# Shaping a minibinder for a Nocardia DUF4254 protein

The starting design is an 80-residue minibinder that lays two helices and a trailing loop against a DUF4254 domain-containing protein from Nocardia.

Target: MELTPNQEVGQPESDGSEAGMAASFLSGGALLSAIRGHHVGIHPLADLARQFGLMYQRRQDASATEFHCRRSELMRAVDAWAAEHQTSPHPNATLHTETLGSVIDQVAEAHVHAYQLLMTINPTDPAVHAAWFRLAELVDSYSDLITKVIQRSRRLPTSSTQTREHP

Starting binder: MKRIRARKKKEESEDEDEDEYEFDDRAVDEAIFFLLRLMRKRKNGDSGDDDEVDKVIIMLRRYMEELGVDSFDFLFEFFD

Computed backbone of the complex, before any changes:
Amino acid sequence: MELTPNQEVGQPESDGSEAGMAASFLSGGALLSAIRGHHVGIHPLADLARQFGLMYQRRQDASATEFHCRRSELMRAVDAWAAEHQTSPHPNATLHTETLGSVIDQVAEAHVHAYQLLMTINPTDPAVHAAWFRLAELVDSYSDLITKVIQRSRRLPTSSTQTREHP
Amino acid sequence: MKRIRARKKKEESEDEDEDEYEFDDRAVDEAIFFLLRLMRKRKNGDSGDDDEVDKVIIMLRRYMEELGVDSFDFLFEFFD
């Protein structure tokens, strides 16, 4: 059962078949759905994204120390998953400046923020526009990064290569 | 009375297992994706889209209010 359609060769054939099975990385759309709590299957990144969304939504219920510890835990979990699932990059691959955990953290924060503004202030307020614009930028950056990681032209830093001495 | 359609669809579609039981969440997802595409156009210098952006933002808020998704978590925690 090796050779499926002769379309994409070389790529793990995971995109549409099963969320948690052969998918190497979550799409930007699936990431957003997972962050808002929509169940997207059993993909480990989707479960982590949901936990990021919950963390930001309940930010006011946690102490600063609890919040930052939780955030660090989730980021490390993403980075551990990425380290196990990133294929060997090409020798010319560019090292990305942020870990995948940091990127997903930023998307989750922006998504929850945009949602909270949407539901609490005038929808035509410029702050609502700005929040959704920032989310769009971050989702584009995430989608571009994932595409390049799958194509092996970009490599993700590990905590040992790009850790910024932040507690 | 009308804010529970997503739950009814989820119960029913468990037997048939199609994307029908997700149609309300899918509509929210599609509105979000469309809004993000509009925002990308504005990043590229097209400033004439504010009315369209406003309409989509208002529609999205209304969808979320009508579906009862006042909290990101509640629907998934309840249905899990």
């Amino acid at each position: 059962m090796e050779l499926t359609p002769n379309q994409e060769v070389g790529q793990p054939e995971s995109d549409g078949s099963e969320a948690g099975m052969a998918a190497s990385f979550l799409s930007g759309g699936a990431l957003l759905s997972a962050i808002r709590g929509h169940h997207v299957g059993i993909h480990p990144l989707a479960d982590l994204a949901r936990q990021f969304g919950l963390m930001y939504q309940r930010r006011q219920d946690a102490s600063a120390t609890e919040f930052h510890c939780r955030r660090s835990e989730l980021m490390r979990a993403v980075d551990a998953w990425a380290a196990e699932h990133q294929t060997s990059p090409h020798p010319n691959a560019t090292l990305h400046t942020e870990t995948l955990g940091s990127v997903i953290d930023q998307v989750a924060e922006a998504h929850v923020h945009a949602y909270q503004l949407l539901m609490t202030i005038n929808p035509t307020d410029p702050a609502v526009h700005a929040a959704w614009f920032r989310l769009a930028e971050l989702v584009d950056s995430y989608s571009d990064l994932i595409t390049k990681v799958i194509q092996r032209s970009r490599r993700l830093p590990t905590s040992s290569t790009q850790t910024r001495e932040h507690p | 009375m009308k804010r529970i359609r997503a739950r009814k669809k989820k119960e029913e579609s468990e037997d048939e297992d199609e994307d029908e039981y997700e149609f309300d969440d899918r509509a929210v997802d599609e509105a979000i994706f469309f809004l993000l595409r509009l925002m990308r156009k504005r990043k590229n210098g097209d400033s004439g889209d504010d009315d369209e952006v406003d309409k989509v933002i208002i529609m999205l808020r209304r969808y979320m209010e009508e579906l009862g998704v006042d909290s990101f978590d509640f629907l998934f925690e309840f249905f899990d």

All mutations are in the binder, and three-letter residue names belong to the target unless marked otherwise. The binder's first helix runs from Arg36 and His38 across Trp132 and Phe133 to Asp140. Its second helix covers Tyr115, Leu118, Pro123 and His129, and the loop reaches Gln57.

Structures and binding effects alike are computed, not measured. Each design is compared with the template, the best design up to that point.

## Aspartate 25 to asparagine, isoleucine 57 to arginine

The aspartate hydrogen-bonds to His38 and, through a backbone contact, to Arg36. The isoleucine rests on Pro123 and Val128. Predicted binding is far weaker, and no reliable complex emerges. Removing an acid near Arg36 or placing a long cation on a nonpolar patch could be responsible.

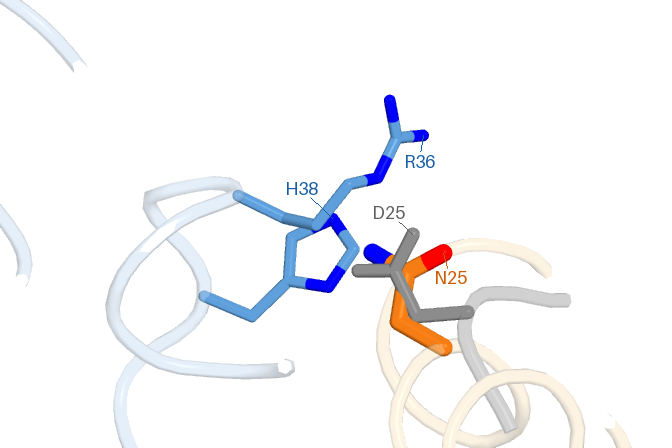
Aspartate 25 to asparagine beside Arg36 and His38, with the old side chain gray, the new one orange and target residues blue. In every panel, a dashed line is a polar contact in that particular model; the description keeps to bonds found in a majority of the models.

## Aspartate 29 to glutamine, phenylalanine 76 to tyrosine

The aspartate bonds to Ser33 and forms a salt bridge with Arg36, while the phenylalanine has no lasting target contact. The pair is expected to hurt. Glutamine bonds to the Gly29 backbone instead, binder Asp25 loses its hydrogen bond to Arg36, and the tyrosine stays unengaged. The weakened hold on Arg36 is the likely cost.

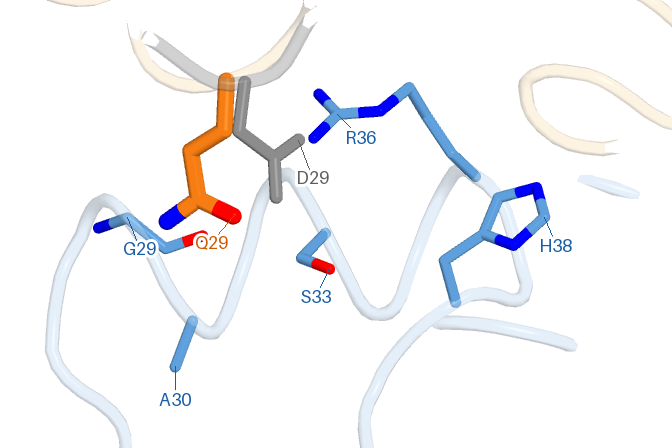
Aspartate 29 to glutamine near Gly29, Ser33 and Arg36.

## Isoleucine 32 to alanine, methionine 39 to leucine

Both first-helix residues lie on Trp132, and the methionine also meets His129 and Phe133. This design is predicted to bind better and becomes the template. Alanine keeps Trp132, while leucine keeps both aromatic rings but leaves His129. The binder shifts, bringing its Leu36 onto Trp132 and its Arg61 onto Pro123. More compact side chains may let the helices settle closer, though neither mutation is tested alone.

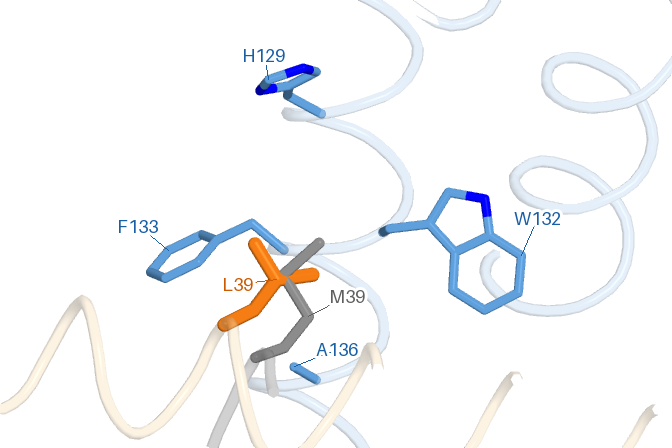
Methionine 39 to leucine among His129, Trp132 and Phe133.

## Isoleucine 57 to alanine, valine 69 to arginine, phenylalanine 76 to isoleucine

Isoleucine 57 now touches Pro123, Val128 and His129. In the loop, the valine grazes Arg36 and the phenylalanine has no regular partner. The combination is computed to be favorable, and all three mutations are carried forward. The binder moves again, with alanine only brushing Leu118 and Pro123 and neither new loop residue holding the target. Less bulk at position 57 may ease the fit, but the contacts do not explain the gain.

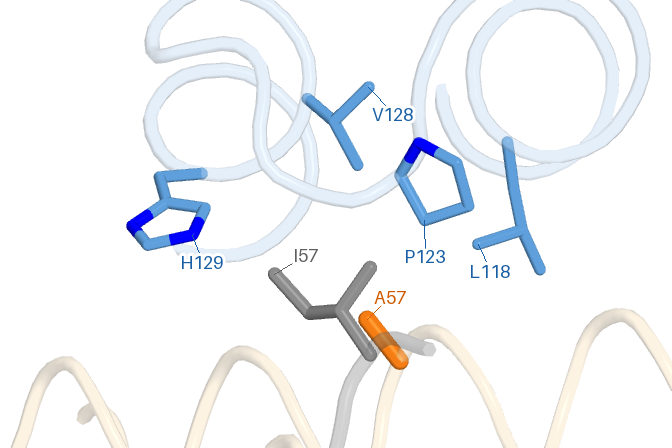
Isoleucine 57 to alanine near Leu118, Pro123, Val128 and His129.

## Alanine 32 to phenylalanine, leucine 36 to phenylalanine, arginine 61 to histidine

The alanine and leucine share Trp132, and the leucine extends to Leu135 and Ala136. The arginine lies along Leu118, Met119 and Pro123 and hydrogen-bonds to the backbone of Leu118 and Ile121. These mutations are predicted to be severely damaging, with no dependable placement of the binder. The added rings may crowd Trp132, and histidine is probably too short to replace arginine's bonds.

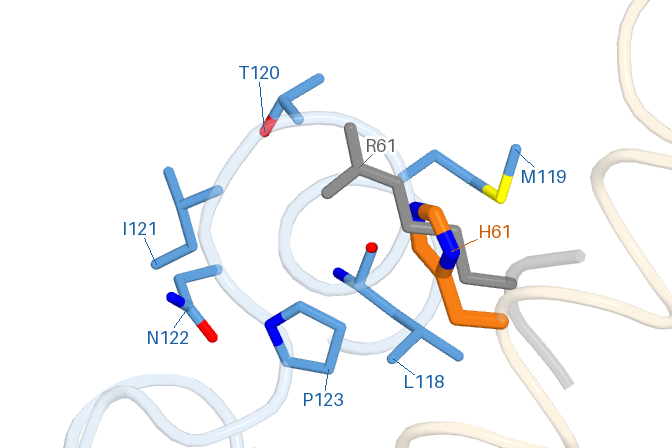
Arginine 61 to histidine beside Leu118, Met119, Ile121 and Pro123.

## Aspartate 25 to glutamate, phenylalanine 34 to glutamate, lysine 43 to histidine

In this template the aspartate forms a salt bridge and a backbone hydrogen bond with Arg36 and rests on His38. The phenylalanine makes no persistent target contact, and the lysine leans on Phe133. Predicted binding is stronger, making this the new template. Binder Glu25 and His43 keep their predecessors' partners, binder Glu34 stays free, and a shift seats binder Ala57 on Pro123. The longer acid may reach Arg36 more comfortably, but the credit cannot be divided.

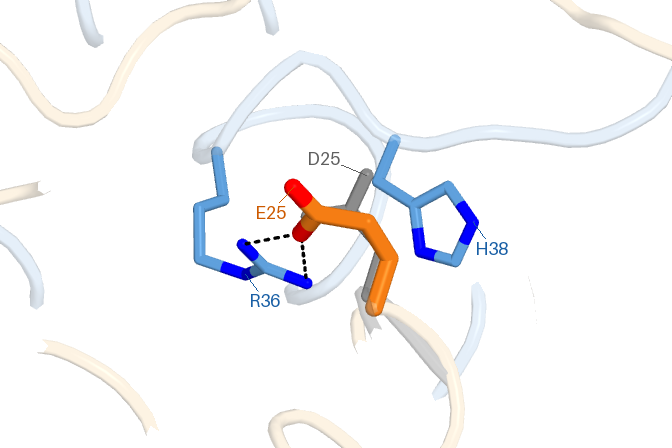
Aspartate 25 to glutamate beside Arg36 and His38.

## Leucine 60 to serine, aspartate 73 to leucine, glutamate 77 to aspartate

The leucine sits among Tyr115, Leu118 and Trp132. Of the loop acids, only the aspartate touches the target, lightly, at Gln57. The design is predicted to bind much worse and finds no convincing bound position. Small, polar serine probably leaves the hydrophobic pocket unfilled.

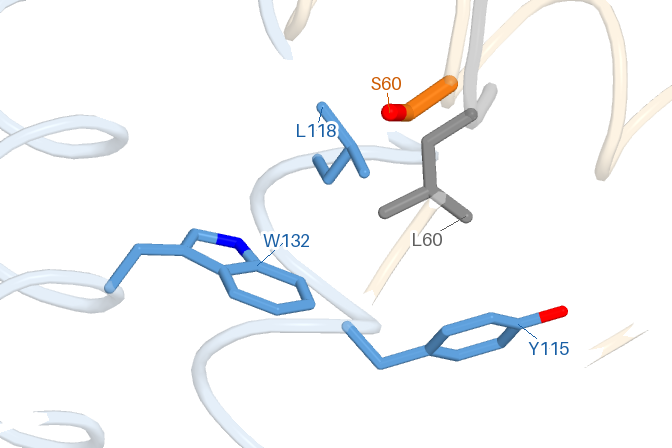
Leucine 60 to serine amid Tyr115, Leu118 and Trp132.

## Arginine 7 to methionine, arginine 40 to valine

Arginine 7 has no stable partner on the target, whereas arginine 40 lies on Ala136 and forms a salt bridge with Asp140. The changes are predicted to be tolerated, without displacing the template. Methionine remains unengaged, and valine just skims Phe133, Ala136 and Asp140. The salt bridge seems dispensable, perhaps because water competes for both charges.

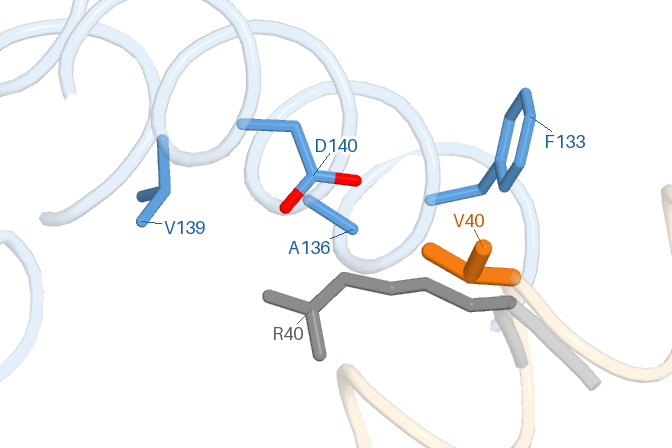
Arginine 40 to valine near Phe133, Ala136 and Asp140.

## Leucine 35 to methionine, histidine 43 to phenylalanine, arginine 61 to phenylalanine

The leucine contacts Trp132, the histidine contacts Phe133, and the arginine bonds to the backbone of Leu118 and Ile121. The result is computed to be highly unfavorable, and the binder's position becomes uncertain. A phenyl ring cannot donate those hydrogen bonds, so suspicion again falls on position 61.

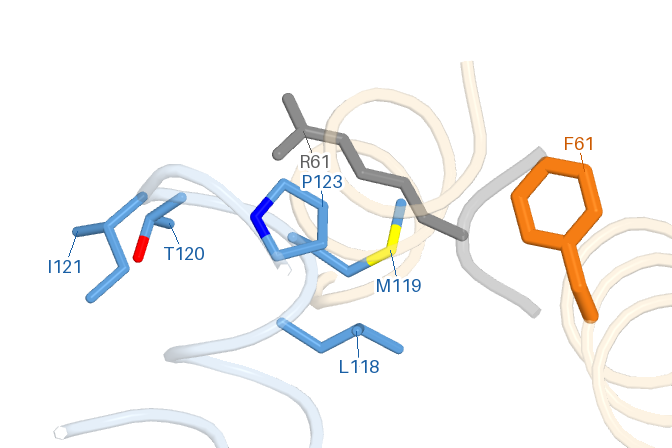
Arginine 61 to phenylalanine near Leu118, Met119 and Ile121, with the variant laid onto the earlier design's pose.

## Arginine 26 to lysine, leucine 60 to lysine, leucine 75 to alanine

The arginine brushes His38, leucine 60 fills the pocket between Tyr115, Leu118 and Trp132, and leucine 75 lies against Arg36. Together the mutations are expected to hurt badly, and no trustworthy complex forms. Like serine, lysine brings polarity into the pocket, where burying a charge should be costly. Shortening position 75 may add to the loss.

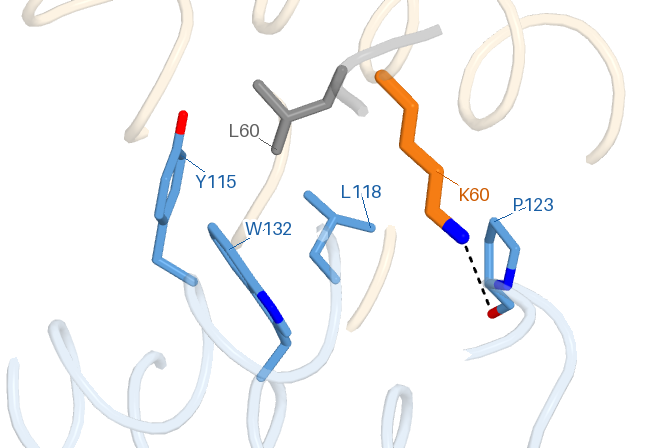
Leucine 60 to lysine amid Tyr115, Leu118 and Trp132.

## Leucine 35 to glutamine, leucine 39 to tyrosine, valine 53 to leucine

Both leucines rest on Trp132, leucine 39 also meets Phe133, and the valine sits against His129. Predicted binding is much weaker. Glutamine stays on Trp132, tyrosine adds a hydrogen bond to His129, and the new leucine hardly reaches that histidine. The binder shifts, and although its Asp29 and Met64 gain contacts, its Glu25 and Val28 lose Arg36. The bulky tyrosine may lever the helix out of place, and glutamine is probably a poor cover for tryptophan.

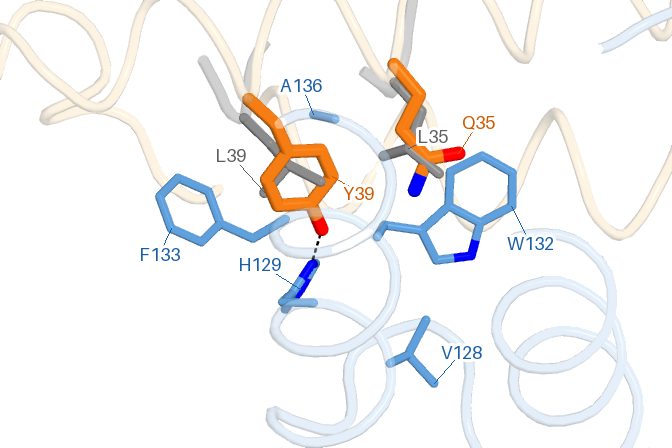
Leucine 39 to tyrosine and leucine 35 to glutamine near His129, Trp132 and Phe133.

## Methionine 1 to glutamine, arginine 7 to methionine

The methionine grazes Arg50, and the arginine has no lasting contact. Predicted binding is essentially unchanged, so the template stays. Neither replacement engages the target, suggesting that these tail positions contribute little.

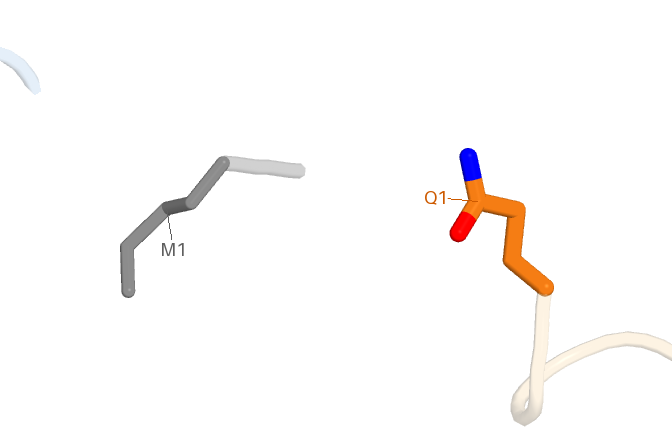
Methionine 1 to glutamine, with the old binder laid onto the new pose and no target residue close enough to draw.

## Leucine 39 to phenylalanine, arginine 42 to histidine, glutamate 65 to aspartate

The leucine spans Trp132 and Phe133, the arginine hydrogen-bonds to His129, and the glutamate skims Met119. This set is predicted to be very damaging. Phenylalanine extends to His129, the new histidine loses that partner, and aspartate still skims Met119. The binder shifts and its Ala57 leaves Pro123. As with tyrosine, a ring at position 39 may be too large, though the lost hydrogen bond could also matter.

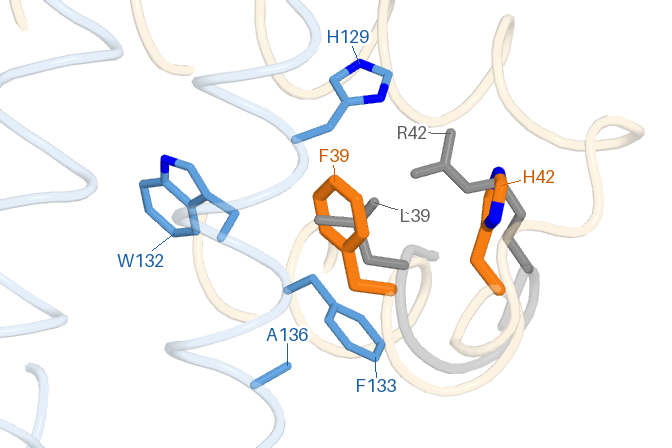
Leucine 39 to phenylalanine and arginine 42 to histidine near His129, Trp132 and Phe133.

## Leucine 35 to isoleucine, arginine 42 to serine, aspartate 54 to threonine

The leucine lies on Trp132. The arginine and aspartate both hydrogen-bond to His129, and the aspartate also touches Thr124. This design is predicted to bind worse. Isoleucine keeps Trp132 and threonine keeps Thr124, but both bonds to His129 disappear. Binder Ala57 also leaves Pro123, and binder Ile58 leaves Thr124. Releasing His129 plausibly loosens this end of the interface.

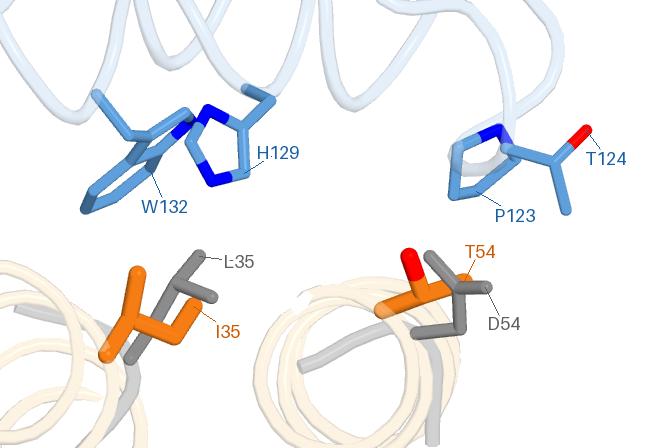
Aspartate 54 to threonine and leucine 35 to isoleucine near Thr124, His129 and Trp132.

## Phenylalanine 33 to tyrosine, isoleucine 58 to valine, phenylalanine 72 to methionine

Phenylalanine 33 covers Gly29 and Leu32, the isoleucine covers Pro123 and Thr124, and phenylalanine 72 now only brushes Gln57. The mutations are computed to be neutral and are not kept. Tyrosine gains a bond to the Gly29 backbone but leaves Leu32, valine retains only Pro123, and methionine disengages. As the binder shifts, its Phe78 meets Gln57 and its Glu25 loses the backbone bond to Arg36. Gains and losses may cancel.

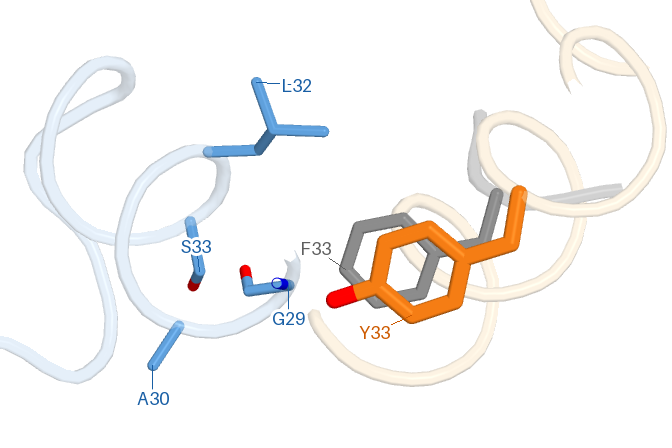
Phenylalanine 33 to tyrosine near Gly29 and Leu32.

## Isoleucine 4 to tyrosine, phenylalanine 74 to valine

The isoleucine has no regular target contact, while the phenylalanine rests on Gln57 and Val112. The pair is expected to make little difference, and the template stands. Tyrosine finds no partner and valine only grazes Gln57, so the loop's packing here appears optional.

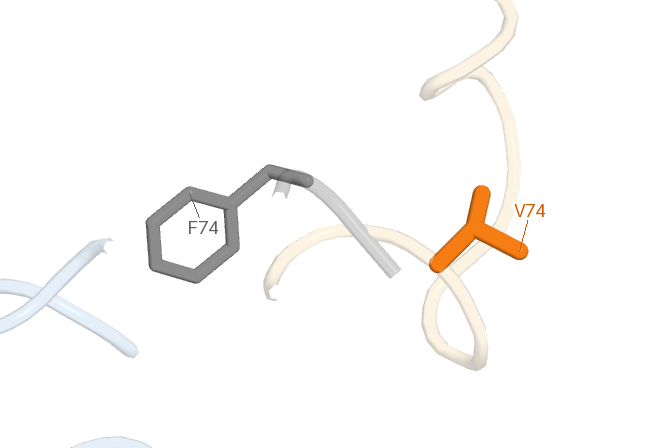
Phenylalanine 74 to valine, with the old binder laid onto the new pose and no target residue within drawing range.

## Arginine 7 to glutamine, leucine 35 to methionine, phenylalanine 72 to leucine

The arginine is unengaged, the leucine lies on Trp132, and the phenylalanine lightly touches Gln57. These mutations are predicted to be tolerated but are not adopted. Methionine keeps Trp132, the other replacements hold nothing, and a shift costs binder Glu25 its backbone bond to Arg36. Methionine thus seems acceptable at position 35, which points to position 43 or 61 for the earlier loss that included it.

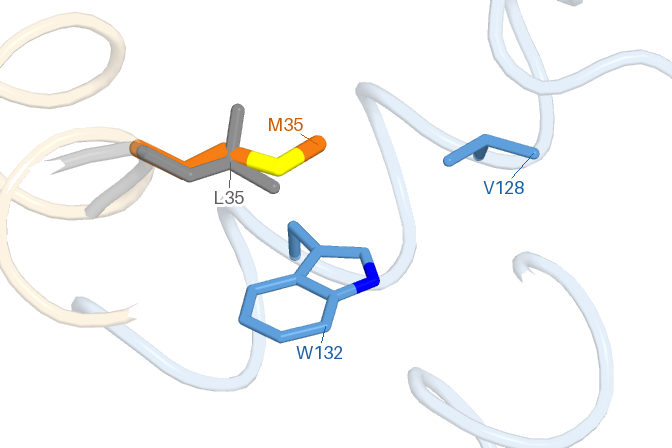
Leucine 35 to methionine beside Val128 and Trp132.

## The best design and what the target favors

The best design carries binder Glu25, Ala32, Glu34, Leu39, His43, Ala57, Arg69 and Ile76. It is predicted to bind far better than the starting design, with a confidently modelled interface, although its Arg69 lies near the like-charged Arg36.

Best binder: MKRIRARKKKEESEDEDEDEYEFDERAVDEAAFELLRLLRKRHNGDSGDDDEVDKVAIMLRRYMEELGRDSFDFLIEFFD

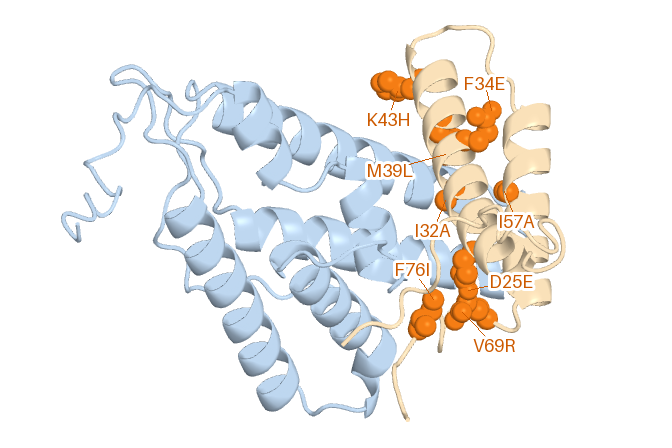
The final complex, with the target pale blue, the binder pale orange and side chains that differ from the start as orange spheres.

Because the mutations come in groups, lessons about single positions are inferences. The predictions favor a nonpolar face of modest bulk around Trp132, with alanine at binder position 32, leucine or methionine at 35, and leucine at 36, 39 and 60. Alanine suits position 57 beside Pro123. Around this core they favor acids at 25 and 29 for Arg36, arginine at 61 for the backbone of Leu118 and Ile121, and arginine at 42 with aspartate at 54 for His129.

The tested tail positions, the loop phenylalanines at 72 and 74, and the salt bridge to Asp140 appear to matter little. The predictions argue against aromatic rings at 32, 36, 39 and 61, polar side chains at 35 and 60, arginine at 57, and neutralizing the acids that face Arg36.